The target was a thyroglobulin type-1 domain-containing protein from a bony vertebrate (Euteleostomi), possibly a single domain of a longer chain. The binder was a 116-residue nanobody, numbered here sequentially rather than by an antibody scheme.

Target sequence: MCPSVTRRAGTGPCSRPRTMCERWQQSLLEHYGGSPRSDQYVPQCDVEGNFTPLQCHGDSGYCWCVDESGREIQGTRSEPGSTPPCKS

Starting nanobody: QVQLVESGGGLVRTGGSLRLSCAASGSDLFGAIWKWYRQAPGLQREWIATIPPYNLPEYASSVEGRFTGSRENEETVYLYLNNLEPEDTAVYYCEVYVVEEGESYWGQGTQVTVSS

Predicted complex (target, then binder):
């Protein structure tokens, strides 16, 4: 039986199933060879595997807010260099 | 179950152009990652393009500058084939990775034949 304290996502035998955010993240990381460039979007996931409310496109790209499924909330996309106020 | 249909293949002369389409149905395709492959007779399937969400498409060196991938909407992508050469003759396949399911699906392929 796996200890409950090891319920983080991963490849080990005691890892929890990947979430949608983590599957999206993993597929892109595999495509990019594990090291995306700063101009490439990879979904940001919290330690529980949920989408963080704020998503950003690379280091200098624009940001937007997302719902629980990772979909953009209309009207929240910022200009490059600023971040919208996202509710959690 | 996702159903994928490629279309747009045909016979063209060297230097010609085609637009291939890949249309999917049967699931929520938000965040899906689309790829194009081709397979010539007697050869292994070759990756030629990836159309990720929110990112520019990426291409194999053999087709970069001649082929352009684009996303029409969440359910349809295109591959524009320009300056075609006889070596581009192949069955072209698309793959969609459906992030919500964690599964990939493939179409039946569309034949592209480039004559001299």
């Amino acid at each position: 039986m796996c200890p409950s304290v090891t319920r983080r996502a991963g490849t080990g035998p005691c890892s929890r199933p990947r979430t949608m955010c983590e599957r999206w993240q993993q597929s892109l990381l595999e495509h990019y060879g594990g090291s995306p460039r700063s101009d490439q979007y990879v979904p940001q996931c919290d330690v529980e595997g949920n989408f963080t409310p704020l998503q950003c496109h690379g280091d200098s790209g624009y940001c937007w807010c997302v719902d629980e499924s990772g979909r953009e909330i209309q009207g929240t996309r910022s200009e490059p260099g600023s971040t919208p106020p996202c509710k959690s | 179950q996702v159903q994928l249909v490629e279309s747009g293949g045909g016979l063209v002369r060297t230097g010609g152009s085609l637009r291939l389409s890949c249309a999917a149905s049967g699931s929520d395709l938000f965040g899906a990652i689309w790829k194009w492959y081709r397979q010539a007779p007697g050869l292994q399937r070759e990756w030629i393009a990836t159309i990720p969400p929110y990112n520019l498409p990426e291409y194999a060196s053999s087709v970069e500058g001649r082929f352009t991938g684009s996303r029409e909407n969440e359910e349809t992508v295109y591959l524009y084939l320009n300056n075609l050469e006889p070596e581009d003759t192949a069955v072209y396949y698309c793959e969609v990775y459906v992030v919500e399911e964690g599964e990939s699906y493939w179409g039946q392929g569309t034949q592209v034949t480039v004559s001299s």

The site on the target included helical residues M20, R23, W24, S27, L28, H31 and Y32, strand residues H57 and W64, and loop residues R37, D39, Q40, Y41, S69, G70, R71 and R77. All structures and effects on binding were computational predictions, and none was measured. Each variant was made from, and compared with, the parent sequence, meaning the best design up to that point. Edits always refer to the binder.

## Variant 1: G102→A

The CDR3 edit G102→A was predicted to leave binding essentially unchanged. Glycine had only grazed target R23, and alanine made no steady contact, suggesting that the position contributed little. The edit was not kept.

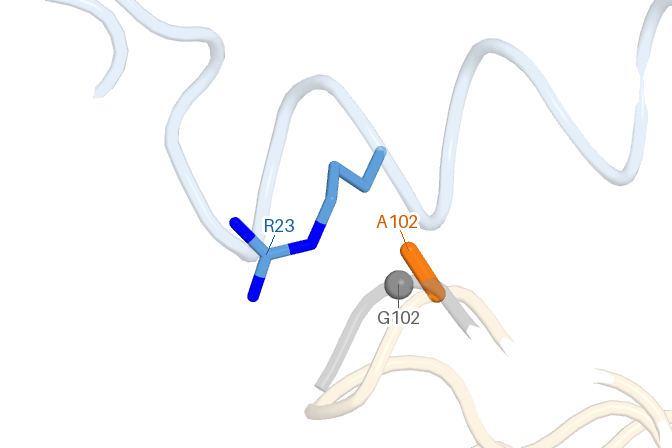
G102→A near target R23, with the old side chain in gray, the new one in orange and target residues in blue. Here and below, any dashes link polar atoms that lie close in one sampled model; the text goes by what most predictions agree on, which may be fewer bonds.

## Variant 2: D28→A and E100→D

Combining D28→A in CDR1 with E100→D in CDR3 was predicted to diminish binding. Binder D28 had formed a salt bridge with target R71, which alanine cannot do. Binder E100 had rested against target M20 and hydrogen-bonded to R23 through its backbone. The variant could not be placed reliably, and neither edit could be blamed individually. Both were discarded.

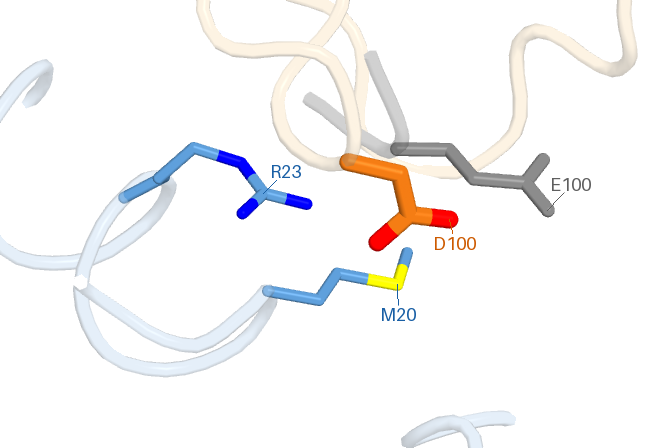
E100→D beside target M20 and R23, with the variant laid onto the earlier design's pose.

## Variant 3: N55→D

N55→D, in CDR2, was predicted to boost binding. Like asparagine, aspartate lay against target Q40 and hydrogen-bonded to Y32 and the backbone of Y41. It stopped packing against Y41 but added a hydrogen bond to target H57. A carboxylate is a good acceptor for such donors, which may explain the gain. This variant became the parent sequence.

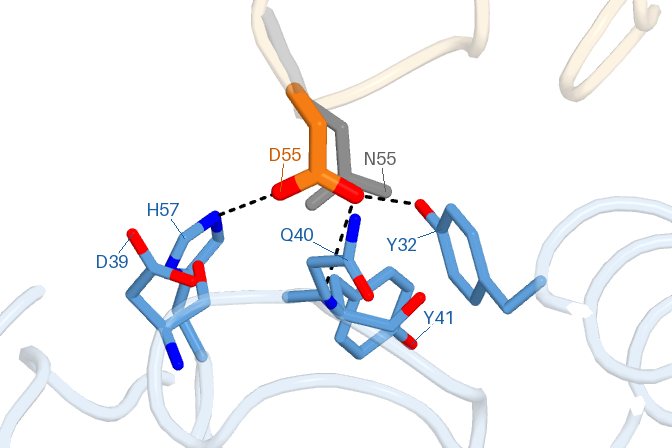
N55→D among target Y32, D39, Q40, Y41 and H57.

## Variant 4: D28→E

With D28→E in CDR1, the predicted effect was negative. Glutamate preserved the charge that had paired with target R71, yet the complex could not be modelled with confidence. Side-chain length may therefore matter here as well as charge. D28 was retained.

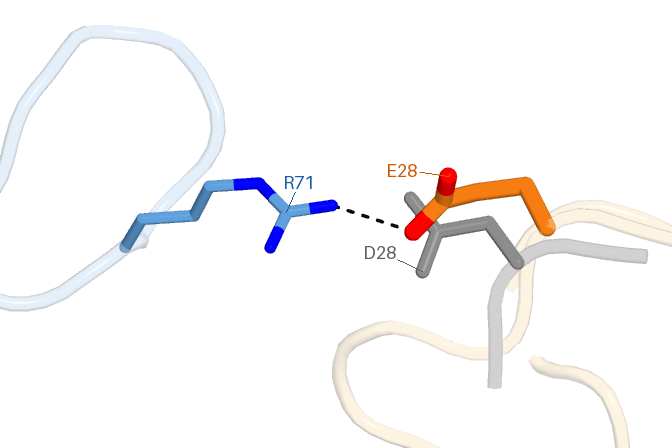
D28→E beside target R71.

## Variant 5: V99→D

The CDR3 edit V99→D gave a much poorer predicted binder and was dropped. Valine had nestled against target M20 and W24 while its backbone hydrogen-bonded to R23. No dependable binding geometry emerged for aspartate, plausibly because burying a charge against those nonpolar side chains is costly.

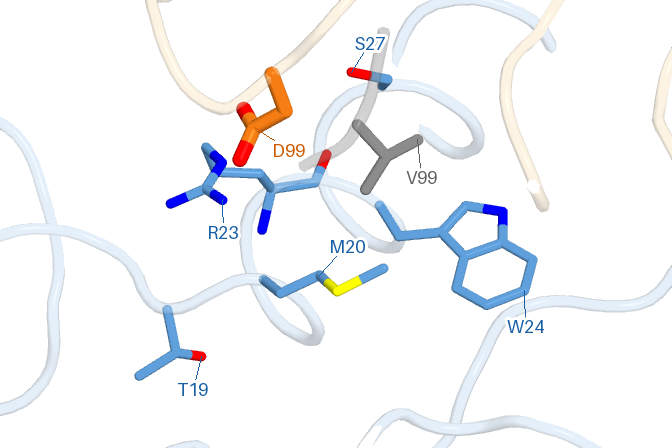
V99→D near target T19, M20, R23, W24 and S27, with the variant laid onto the earlier design's pose.

## Variant 6: I33→L

I33→L, in CDR1, was predicted to boost binding greatly. Isoleucine had packed against target S27 and L28, whereas leucine only brushed S27, L28 and H31. Binder G31 also lost a backbone hydrogen bond to target W24. These contacts did not explain the gain, although leucine's different branching may have let the loop sit more comfortably. The edit entered the parent sequence.

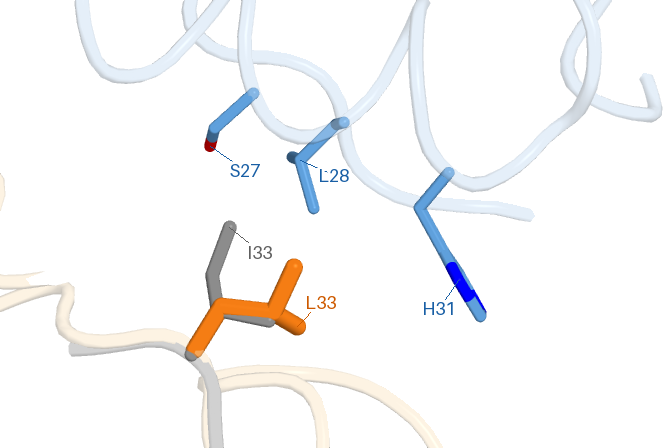
I33→L facing target S27, L28 and H31.

## Variant 7: L33→I and Y54→Q

Together, L33→I in CDR1 and Y54→Q in CDR2 were predicted to be very harmful. Isoleucine regained its packing on target S27 and L28. Glutamine still lay against target Y41 and W64 and added a hydrogen bond to R77, but it lacked tyrosine's contact with W24 and the backbone bond to H57. Undoing variant 6 could have accounted for much of the loss, so the cost of removing the ring remained uncertain. Neither edit was kept.

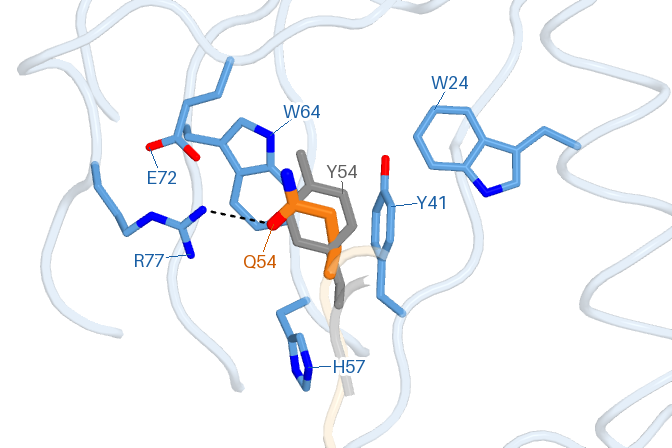
Y54→Q among target W24, Y41, H57, W64, E72 and R77.

## Variant 8: G31→P

The CDR1 edit G31→P was predicted to diminish binding. Glycine had scarcely reached target W24, while proline pressed against both M20 and W24. Elsewhere, binder F30 lost target M20, D55 lost its bond to target Y32, and Y54 traded its backbone bond to target H57 for contacts with E72. Proline may have displaced the neighbouring loops, and glycine was retained.

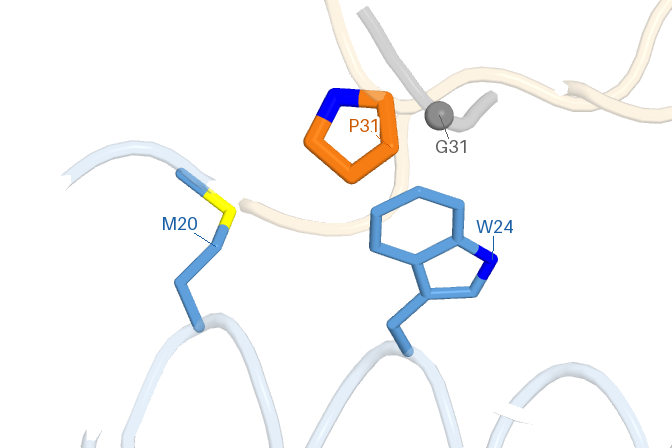
G31→P beside target M20 and W24.

## Variant 9: G102→D

G102→D, in CDR3, was predicted to be harmless but no improvement. Aspartate turned a marginal contact with target R23 into salt bridges with R18 and R23, while binder F30 lost target M20. Salt bridges at an exposed edge often barely repay the cost of displacing water, which may have applied here. The parent sequence stood.

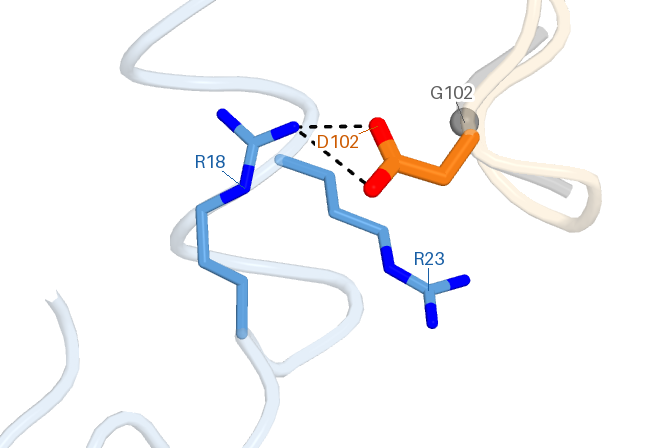
G102→D with target R18 and R23.

## Variant 10: L56→P

For L56→P in CDR2, the predicted effect was neutral. Neither residue made lasting contact with the target, and the loop apparently tolerated proline's rigidity. The edit was not adopted.

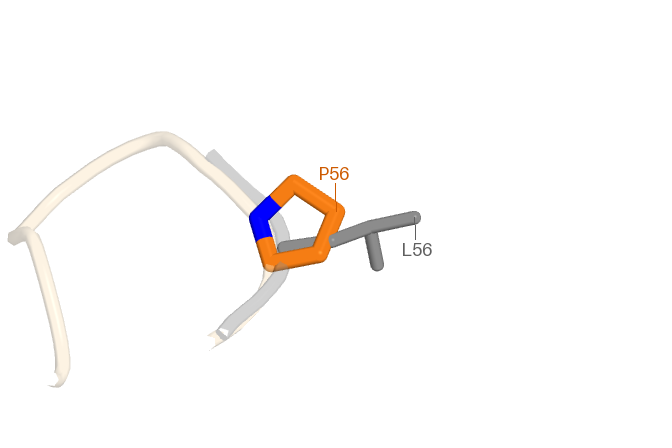
L56→P, with no target residue close enough to be drawn.

## Variant 11: P53→L and E100→Q

Pairing P53→L in CDR2 with E100→Q in CDR3 produced a better predicted binder. Leucine packed on target W24, as proline had. Glutamine kept the backbone bond to target R23 and restored contact with M20, which a neutral side chain may suit better. Binder L33 also settled against target S27, and binder E58 gained a salt bridge with R37. The credit could not be divided, and both edits joined the parent sequence.

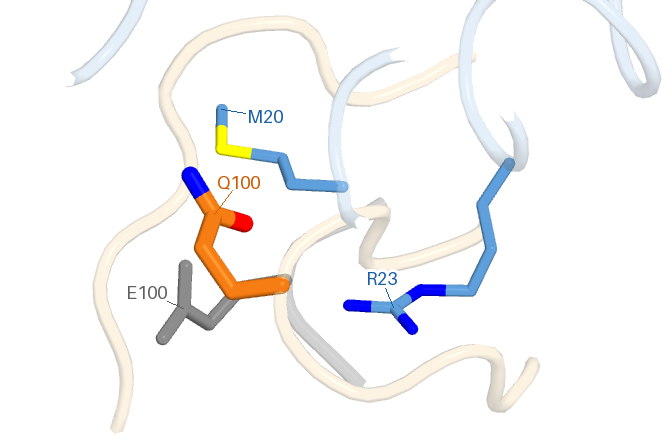
E100→Q beside target M20 and R23.

## Variant 12: G102→S

G102→S, in CDR3, was predicted to be harmful and was discarded. Serine hydrogen-bonded to target R23, which glycine had only skimmed, but binder L33 lost its packing on target S27. Because alanine and aspartate had been neutral in earlier parent sequences, the contacts gave no clear explanation.

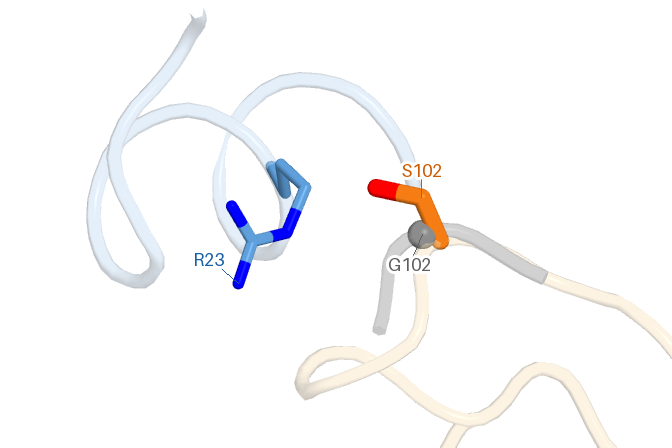
G102→S beside target R23.

## Variant 13: Y97→W

The predicted effect of Y97→W in CDR3 was negative. Tyrosine had rested on target S27, and tryptophan reached R23 as well, while binder L33 shifted from target S27 to H31. The larger ring may have crowded this face of the helix. Y97 was retained.

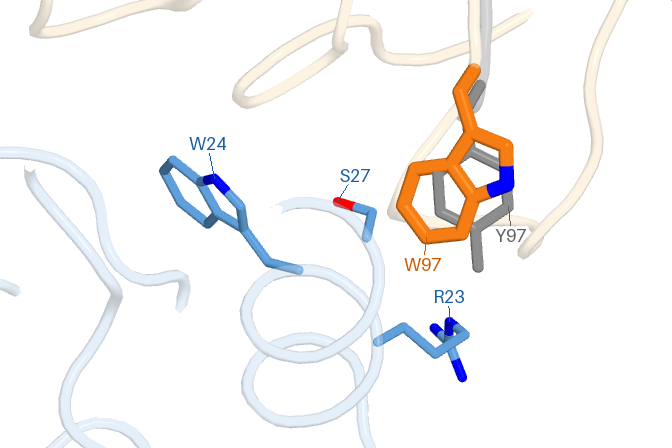
Y97→W near target R23, W24 and S27.

## Variant 14: L53→W

L53→W, in CDR2, made no appreciable difference to predicted binding. Both side chains lay against target W24, although binder Y54 lost its backbone bond to H57. The position seemed to accept extra bulk without profiting from it, and leucine stayed.

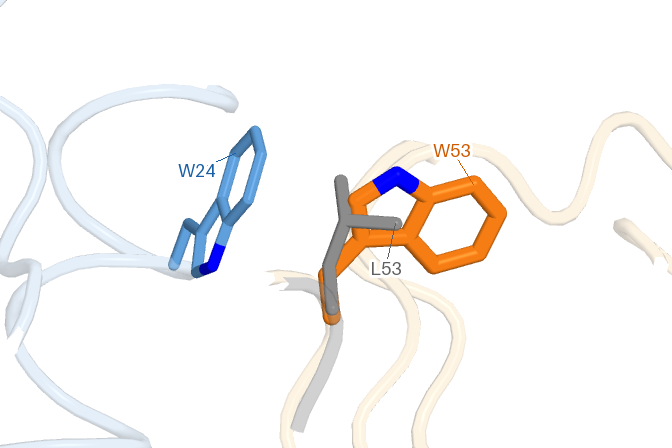
L53→W beside target W24.

## Variant 15: L33→S and Q100→F

L33→S in CDR1 with Q100→F in CDR3 was predicted to diminish binding sharply. Serine lost leucine's contact with target S27. Phenylalanine kept the contacts with target M20 and R23 and added W24. Binder F30, T50 and Y54 lost their packing on target M20, H31 and W24 respectively, suggesting that the nanobody had shifted. Either edit could have been responsible, and both were dropped.

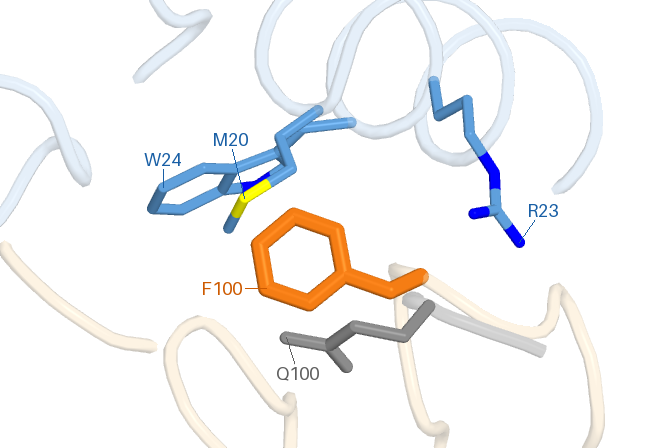
Q100→F near target M20, R23 and W24, with the old binder laid onto the new pose.

## Variant 16: G31→N and L53→F

The variant carrying G31→N in CDR1 and L53→F in CDR2 was a far poorer predicted binder. Asparagine leaned on target W24 more than glycine had, and phenylalanine took over leucine's contact with that ring. As in variant 8, binder F30 lost target M20 and Y54 lost its backbone bond to H57. Since position 53 had tolerated tryptophan, G31→N was the likelier cause, though it was not tested alone. Neither edit was kept.

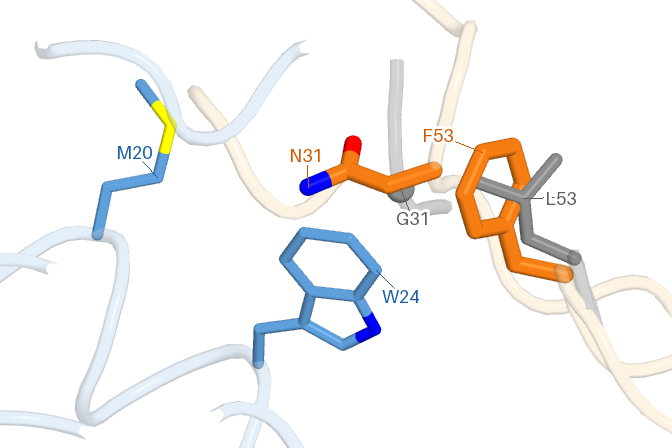
G31→N and L53→F near target M20 and W24.

## Variant 17: K35→Q

K35→Q, in CDR1, was predicted to be very harmful. Both residues made only glancing contact with target H31. Binder Y54 lost its backbone bond to H57, but that had also happened without penalty in variant 14, so the contacts did not explain the outcome. Lysine was retained.

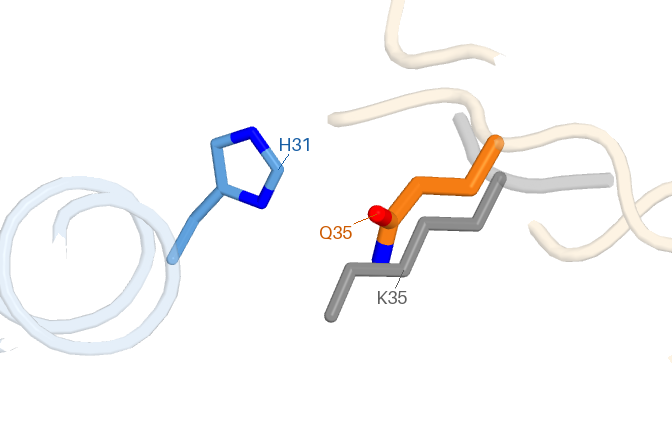
K35→Q beside target H31.

## Variant 18: G31→P and D55→N

For G31→P in CDR1 together with D55→N in CDR2, the predicted effect was strongly negative. Proline again pressed on target M20 and W24, and binder F30 again lost M20. Asparagine regained packing on target Y41 but gave up the hydrogen bond to H57. The result agreed with variants 3 and 8, and both edits were discarded.

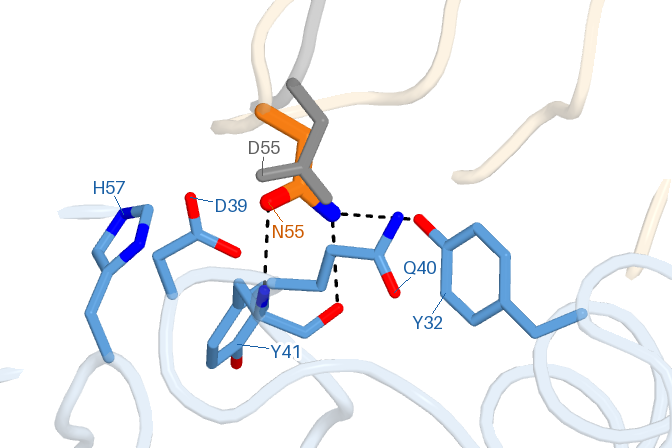
D55→N among target Y32, D39, Q40, Y41 and H57.

## What the predictions favored

The best design was variant 11, which carried I33→L, P53→L, N55→D and E100→Q. It was a far better predicted binder than the starting nanobody, with a confidently modelled interface.

Final sequence: QVQLVESGGGLVRTGGSLRLSCAASGSDLFGALWKWYRQAPGLQREWIATIPLYDLPEYASSVEGRFTGSRENEETVYLYLNNLEPEDTAVYYCEVYVVQEGESYWGQGTQVTVSS

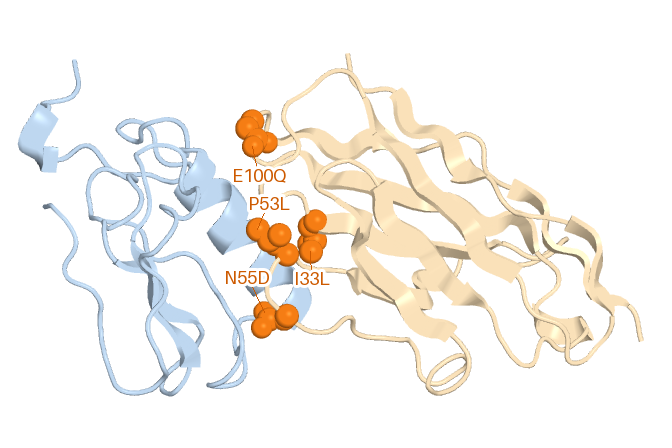
The final complex, with the target in pale blue, the binder in pale orange and side chains that differ from the start as orange spheres.

The predictions favored nonpolar cover for target M20 and W24, supplied by binder F30 and V99, with L53 on W24 and Q100 on M20. The backbones of binder V99 and Q100 hydrogen-bonded to target R23. Further along the helix, target S27 was best met by leucine at binder position 33 and tyrosine at 97, while binder T50 lay against H31.

Binder Y54 spanned target W24, Y41 and W64, and acidic side chains served the polar surroundings. Aspartate at 55 was favored for target Y32, H57 and the Y41 backbone. Binder E58 engaged target H31, R37 and Q40, and binder D28 and E74 paired with R71, although E58 and E74 were never varied.

The predictions argued against a negative charge at binder position 99, a longer acid at 28, a larger ring at 97, and replacing K35 or, probably, G31. Edits at 56 and 102 brought no benefit. Added contacts alone were a poor guide, and the models appeared to favor side chains that fitted without disturbing their neighbours.